# Designing a minibinder against a Brevundimonas transposase domain

A tyrosine projects from a helix near the target's N-terminus, offering a binder both an aromatic face and a hydroxyl group. The target is a transposase IS200-like domain-containing protein from Brevundimonas, and the sequence used may cover just one domain.

Target sequence: MIPLAVKTLEYRSSITELVEQLNPALAITLAFNRDTTPDCAARDLRHLHARLDRMTLGPGWAKRVDHRTKYVAVIEHVDTNLHIHLALSCAPQFVEQIASAVAGIWKDMIPAGSVVVKAITDAPGWGRYISKAITPHTSALLLLP

Starting minibinder, 63 residues: MSEEQRRKLINLLVTQYMQARKFGFSPEEAIDMAYRVYQSYSGKFPVEPMTKEEVKKEIKKYL

Predicted complex (target, then binder):
């Protein structure tokens, strides 16, 4: 039996590797500022993702699978104020468009919600930071598109 | 794929399943979430192809 600590370290390493390979441009923190559940939050993230892809790719966005934005996300603070920490990868020409639009889109979906957007200049560092929130005993959950 | 890579992948999938269950997702939803992790991982690293049913069977070995 592999010790829990070793399993946790390997899981965190795998998450860090996923973030590095994503080569994300933006770190986006989505706050609900109201009661919600992990299931509802996961659904709302998928809706946000679809709106971002429709904005950048147009009405045919769903068929352009290879061009869709990609992300690694973590749910945190489930019991207090649920947040989603999102590392997002997109074509370079869309980075500024997404960065300026995401807060408005989120506010339209979640009127009480708020957003923080930052450029990622150190993807390995961001990956290590977010992976520390994920342990078997934490209230953090990985979400992928 | 090396034996070490396979062990890391299985740990990743099982951990995702267990975390999803801890967060209140059904067994079926937790398998789907783990399969999404497999898809992301297999798109970046050379691993043997696995169907969703094969991922489910692998996870079940460790439950």
């Amino acid at each position: 039996m592999i010790p829990l600590a070793v399993k946790t370290l390997e899981y965190r390493s795998s998450i860090t590797e996923l973030v590095e390979q994503l080569n994300p441009a933006l770190a986006i923190t989505l706050a609900f500022n109201r009661d919600t559940t992990p299931d509802c939050a996961a659904r709302d993230l998928r809706h946000l993702h679809a709106r971002l892809d429709r904005m950048t790719l147009g009405p045919g966005w769903a068929k352009r699978v290879d061009h869709r934005t990609k992300y690694v996300a973590v749910i945190e603070h489930v019991d207090t104020n649920l947040h989603i920490h999102l590392a997002l990868s997109c074509a370079p020409q869309f980075v500024e468009q997404i960065a300026s639009a995401v807060a408005g889109i989120w506010k339209d979906m979640i009127p009480a919600g708020s957003v923080v957007v930052k450029a990622i200049t150190d993807a390995p560092g961001w990956g290590r930071y977010i992976s520390k929130a994920i342990t078997p005993h934490t209230s953090a959950l990985l979400l992928l598109p | 794929m090396s034996e070490e890579q396979r062990r890391k992948l299985i740990n990743l999938l099982v951990t995702q399943y267990m975390q999803a269950r801890k967060f209140g997702f059904s067994p079926e939803e937790a398998i789907d979430m783990a399969y999404r992790v497999y898809q992301s991982y297999s798109g970046k690293f050379p691993v043997e192809p696995m169907t969703k049913e094969e991922v489910k069977k692998e996870i079940k070995k460790y439950l």

Every structure and binding outcome here comes from computation, and none from experiment.

The tyrosine is target Y11. It shares the site with the helical residues K7, E17 and L18, and with a C-terminal stretch that includes L141, L142 and L144. The binder meets this surface with two helices and adjoining loops. Each mutant carries one swap in the binder and is compared with the baseline, meaning the best design up to that point.

## 1. K8H

Can histidine stand in for lysine at position 8, in the binder's first helix?

The swap is predicted to be strongly deleterious. Binder K8 forms a salt bridge with target E17, whereas the mutant cannot be placed on the target with confidence. Histidine is shorter and mostly uncharged at neutral pH, so it probably lacks both the reach and the charge to pair with the glutamate.

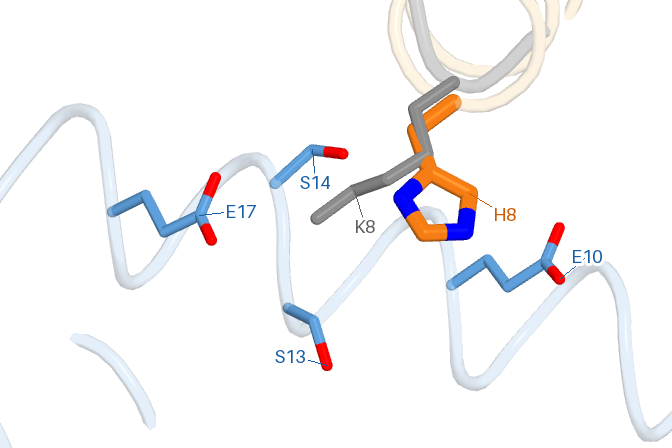
K8H is shown near target E10, S13, S14 and E17, with the old side chain in gray, the new one in orange and target residues in blue. Each close-up shows one of several predicted models, with close polar atoms joined by dashes; the discussion ignores those that don't recur across predictions.

## 2. A20I

What happens when alanine 20, further along the first helix, becomes isoleucine?

Predicted affinity falls sharply. Binder A20 only grazes target L141, and with isoleucine there is no reliable model of the complex. A light contact need not mean there is room to spare. The branched side chain may crowd L141 or disturb the binder's own packing.

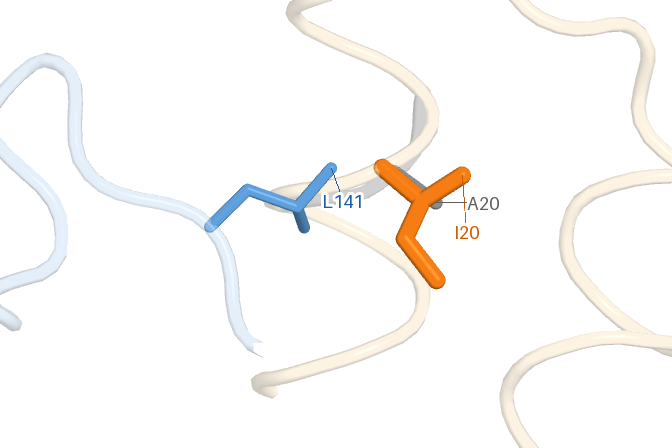
A20I is shown beside target L141, with the mutant overlaid on the baseline's pose.

## 3. V37W

How does the binder fare with tryptophan in place of valine 37, in its second helix?

Predicted binding is much weaker. Binder V37 rests against target L144, a nonpolar contact between modest side chains. The mutant finds no convincing placement, which suggests that the rigid indole is too large for this space, even though it is also hydrophobic.

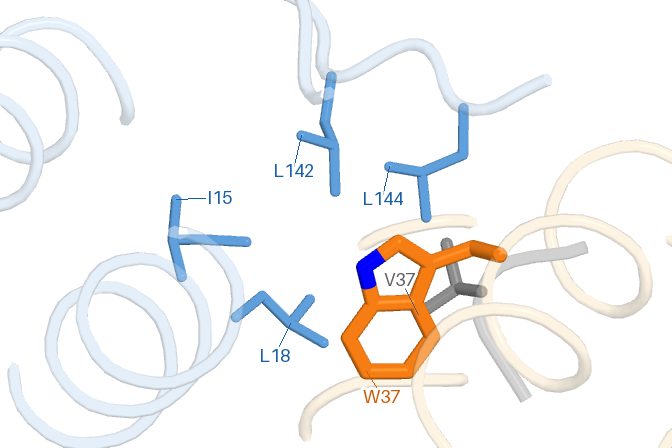
V37W is overlaid on the baseline's pose, among target I15, L18, L142 and L144.

## 4. F25Y

What does adding a hydroxyl to phenylalanine 25, in the loop between the helices, do?

The predicted effect is negative. Binder F25 lies against target P38, D39 and L141, while the tyrosine mutant's position on the target is uncertain. Although an aspartate is nearby, the hydroxyl may be unable to reach a partner, leaving a polar group that is costly to bury.

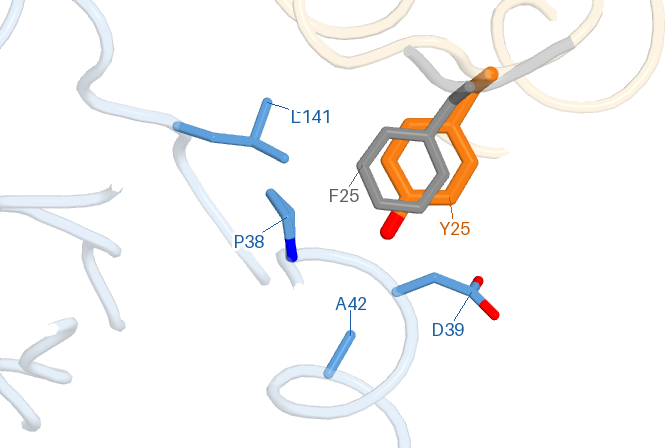
F25Y is shown with target P38, D39, A42 and L141.

## 5. F23K

What follows from replacing phenylalanine 23, at the end of the first helix, with lysine?

The swap is predicted to weaken binding severely. Binder F23 nestles among target P38, V78, S139, A140 and L141, and the lysine mutant yields no dependable bound structure. This pocket is largely nonpolar, so the likely problem is a charge pulled out of water with nothing to balance it.

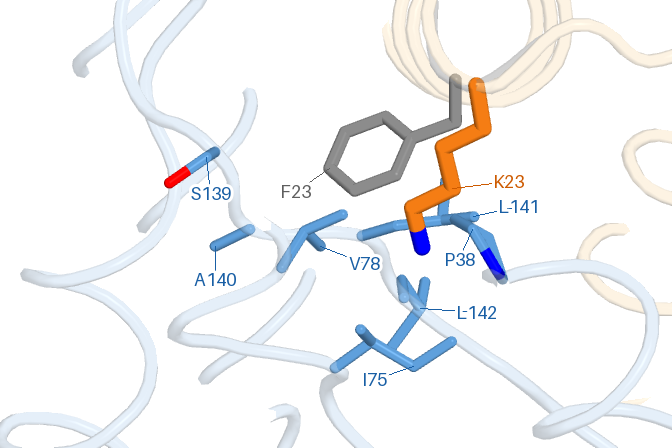
F23K is overlaid on the baseline's pose, surrounded by target P38, I75, V78, S139, A140, L141 and L142.

## 6. N11Q

Does it matter if asparagine 11, in the first helix, grows into glutamine?

Predicted affinity drops steeply. Binder N11 sits against target K7 and hydrogen-bonds to its backbone, but the mutant has no well-defined binding mode. Glutamine carries the same amide one carbon further out. A backbone partner has little freedom to move, so that extra length may spoil the bond's geometry.

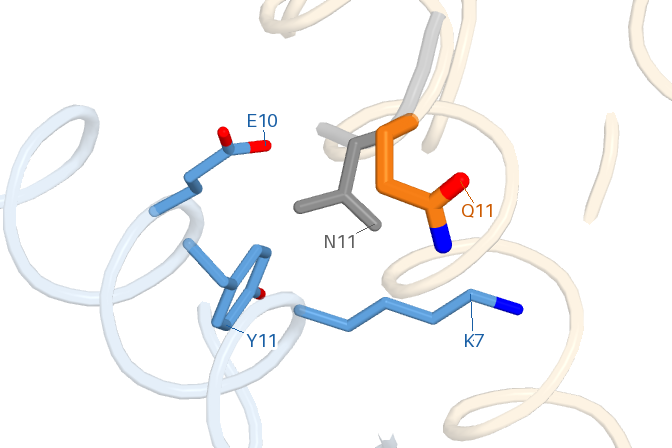
N11Q is overlaid on the baseline's pose, next to target K7, E10 and Y11.

## 7. T15M

What is the effect of methionine in place of threonine 15, midway along the first helix?

The swap is predicted to be beneficial. Binder T15 contacts only target Y11, whereas methionine keeps that contact and extends to target L4 and K7. Its long, flexible side chain appears to cover nonpolar surface beyond threonine's reach. Methionine also generally suits a helix better. T15M is carried forward as the baseline.

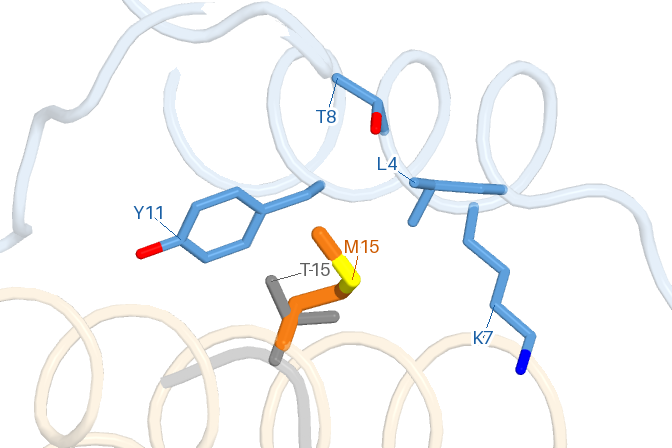
T15M is shown with target L4, K7, T8 and Y11.

## 8. F23M

How does methionine compare with phenylalanine at binder position 23?

The swap is predicted to be neutral. In the current baseline, F23 touches target P38, I75, S139, A140 and L141. Methionine retains these and adds V78. Taken with F23K, this suggests that the pocket needs nonpolar bulk but does not insist on a ring. With no clear gain, the baseline keeps phenylalanine.

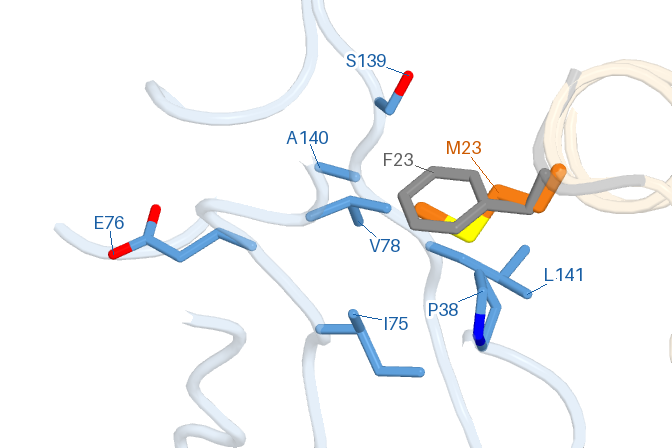
F23M is shown among target P38, I75, E76, V78, S139, A140 and L141.

## 9. N11Y

What changes when binder position 11 carries tyrosine?

Predicted binding is weaker. The tyrosine leans on target I2 and E10, giving up asparagine's hydrogen bond to the K7 backbone. Binder R7 also loses its salt bridge to target E10, and binder M15 loses touch with target L4. A new hydrogen bond from binder K22 to the backbone of target T138 apparently does not make up for these losses.

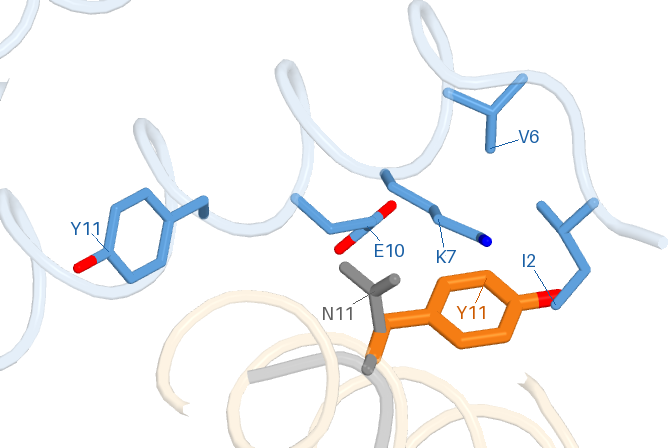
N11Y is shown with target I2, V6, K7, E10 and Y11.

## 10. E29H

What does exchanging glutamate 29, in the second helix, for histidine achieve?

Predicted affinity is essentially unchanged. Binder E29 sits close to target D39, putting like charges together, and histidine merely brushes that aspartate. Removing a repulsion might be expected to help, but this one may be mild, or histidine may bring an offsetting cost. The baseline stays as it is.

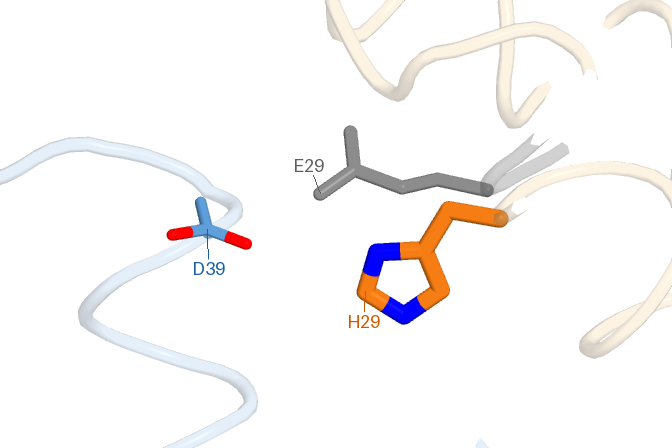
E29H is shown beside target D39.

## 11. M15L

Can leucine do the job of methionine at binder position 15?

The swap is predicted to weaken binding. Leucine still meets target K7 and Y11 but no longer reaches L4. Elsewhere, binder N11 loses its hydrogen bond to the target K7 backbone, and binder F45 parts from target Q21. There are gains too, as binder R36 meets target P145 and binder Y41 hydrogen-bonds to target E17. Since threonine and leucine both miss L4, methionine's advantage probably lies in its unbranched reach.

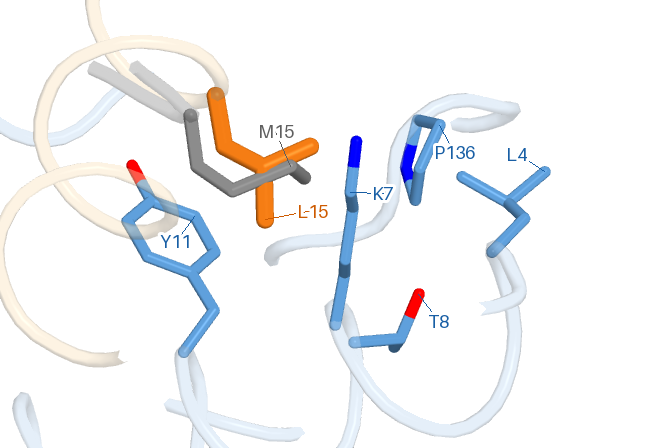
M15L is shown with target L4, K7, T8, Y11 and P136.

## 12. R36Y

What happens if arginine 36, in the second helix, becomes tyrosine?

The predicted effect is negative. In this baseline, binder R36 lies near the similarly charged target R46. Tyrosine removes that pairing, rests on target P145 and hydrogen-bonds to its backbone, while binder K44 loses contact with target Q21. The local changes look favorable, so the contacts do not readily explain the result.

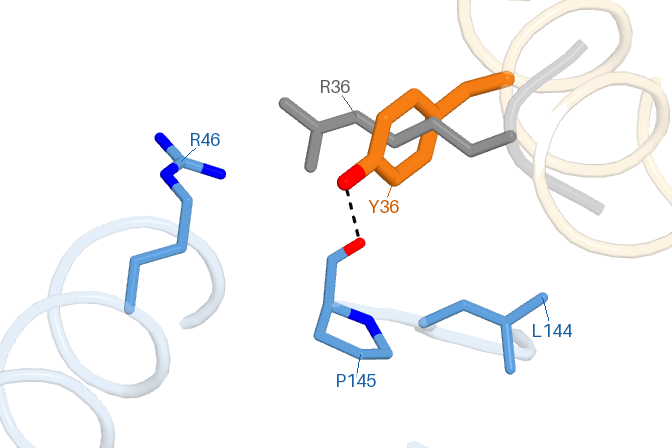
R36Y is shown with target R46, L144 and P145.

## 13. S40D

How does aspartate perform in place of serine 40, a turn further along the second helix?

Predicted affinity rises. Binder S40 only skims target L18 and L144, whereas aspartate sits firmly against L144. Binder K44 gains a hydrogen bond to the backbone of target L18, and binder R36 is no longer close to target R46. Position 40 lies one helical turn from both R36 and K44, so its negative charge may help to orient those positive side chains. The baseline becomes T15M+S40D.

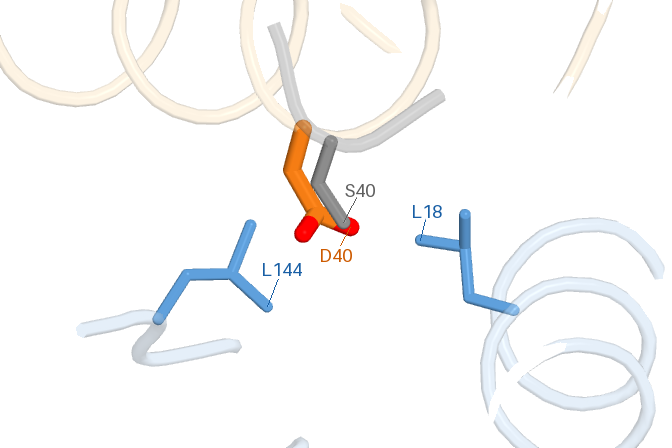
S40D is shown with target L18 and L144.

## 14. N11H

How does histidine behave at binder position 11?

The swap is predicted to be highly deleterious. Histidine touches target I2 and hydrogen-bonds to target E10, but asparagine's bond to the K7 backbone is gone. Glutamine, tyrosine and histidine are all larger than asparagine, and all lower predicted affinity. The position seems to need a short amide aimed at that backbone.

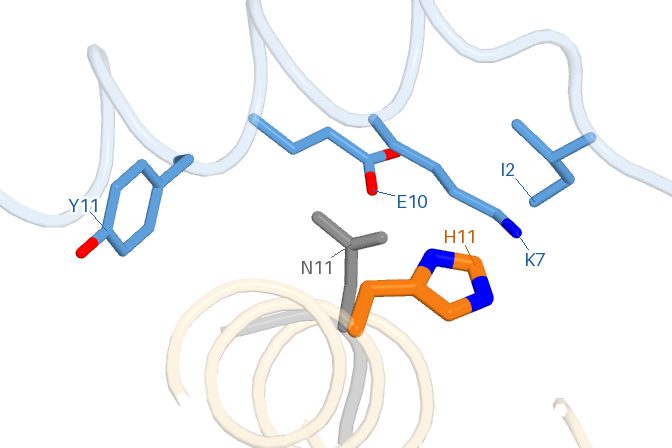
N11H is shown with target I2, K7, E10 and Y11.

## 15. D40I

What comes of replacing the aspartate at binder position 40 with isoleucine?

Predicted affinity falls. Both side chains contact target L144, but with isoleucine the hydrogen bond from binder K44 to the target L18 backbone disappears. That bond accompanies aspartate and is absent with either serine or isoleucine. This supports the inference that D40 helps by positioning its neighbor, which a hydrophobic contact alone does not replace.

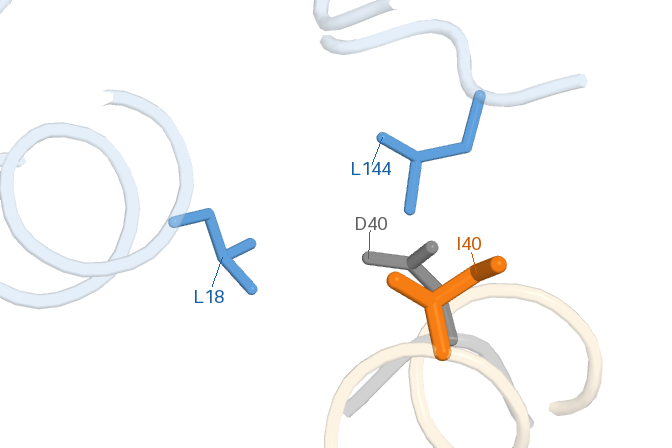
D40I is shown with target L18 and L144.

## 16. R36V

What does valine do at binder position 36?

The swap is predicted to weaken binding greatly. In the present baseline, R36 hydrogen-bonds to the backbone of target P145, and the valine mutant cannot be docked with confidence. Valine's short side chain cannot make that bond. Yet tyrosine makes it and still lowers predicted affinity, so arginine's flexibility or charge may matter as well.

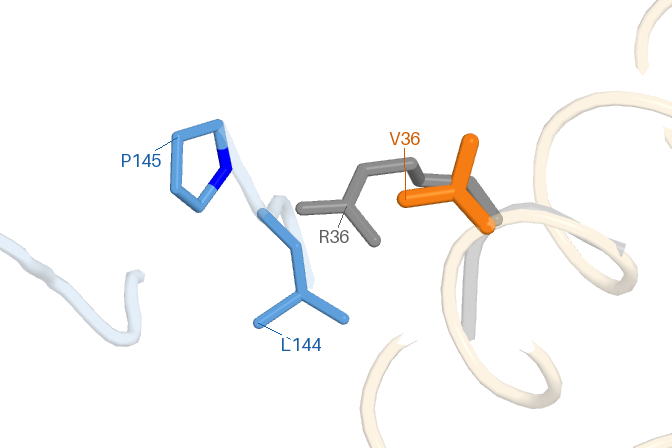
R36V is overlaid on the baseline's pose, near target L144 and P145.

## 17. K8Q

Can glutamine substitute for lysine at binder position 8?

Predicted binding is far weaker. The salt bridge from binder K8 to target E17 is lost, and glutamine makes no lasting contact with the target. As with histidine, being polar appears insufficient. Both mutants point to a long, positively charged side chain here.

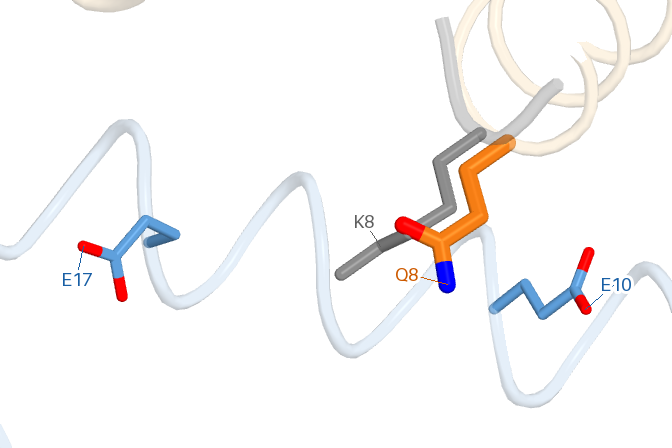
K8Q is shown with target E10 and E17.

## 18. E29V

What is the result of putting valine at binder position 29?

The swap is predicted to strengthen binding. It removes the negative charge beside target D39, though valine itself makes no persistent target contact. Nearby, binder F23 trades a contact with target H77 for one with V78. Histidine also removes the charge, with no predicted gain on an earlier baseline, so relief of repulsion is probably only part of the reason. The shift at F23 may contribute, but the contacts leave this unsettled. E29V joins the baseline.

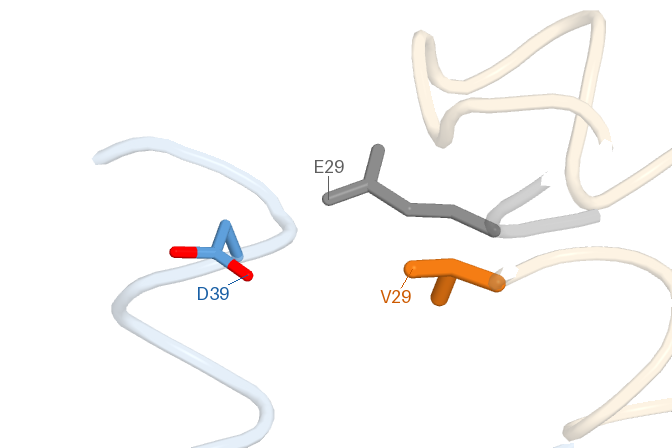
E29V is shown beside target D39.

## What this target wants from a binder

The best design overall is T15M+S40D+E29V, with a confidently modelled interface and much stronger predicted binding than the starting design.

Final sequence: MSEEQRRKLINLLVMQYMQARKFGFSPEVAIDMAYRVYQDYSGKFPVEPMTKEEVKKEIKKYL

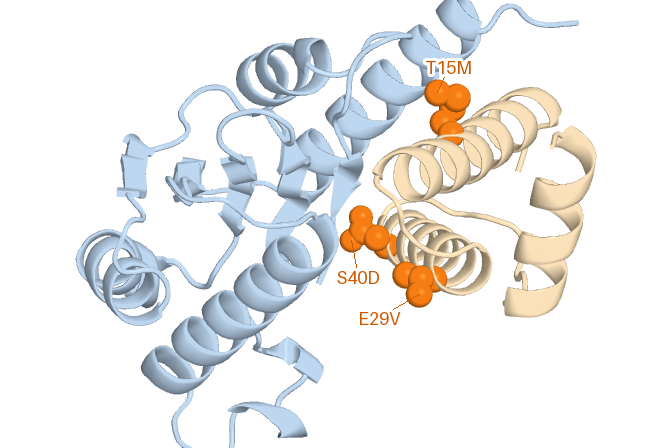
The final complex is shown with the target in pale blue, the binder in pale orange and the side chains from T15M+S40D+E29V as orange spheres.

Along the target's N-terminal helix, the predictions favor asparagine at binder position 11 for the K7 backbone, and methionine at 15 to span L4, K7 and Y11. They also favor lysine at 8, although its salt bridge to target E17 does not appear in the final model. Binder R7 pairs with target E10, and binder L12, Q16 and Q19 surround target Y11, but these positions are untested.

Around target P38 and L141, the predictions favor phenylalanine or methionine at binder position 23, phenylalanine at 25 and a small alanine at 20. Near target D39, valine is preferred to glutamate at 29.

Beside target L18, L144 and P145, they favor arginine at binder position 36, a compact valine at 37 and aspartate at 40, which may steer binder K44 toward the target backbone.

The predictions argue against extra bulk at binder positions 11, 20 and 37, a hydroxyl at 25 and a buried charge at 23. They also disfavor giving up the charges at 8, 36 and 40, even when the replacement makes a plausible contact of its own.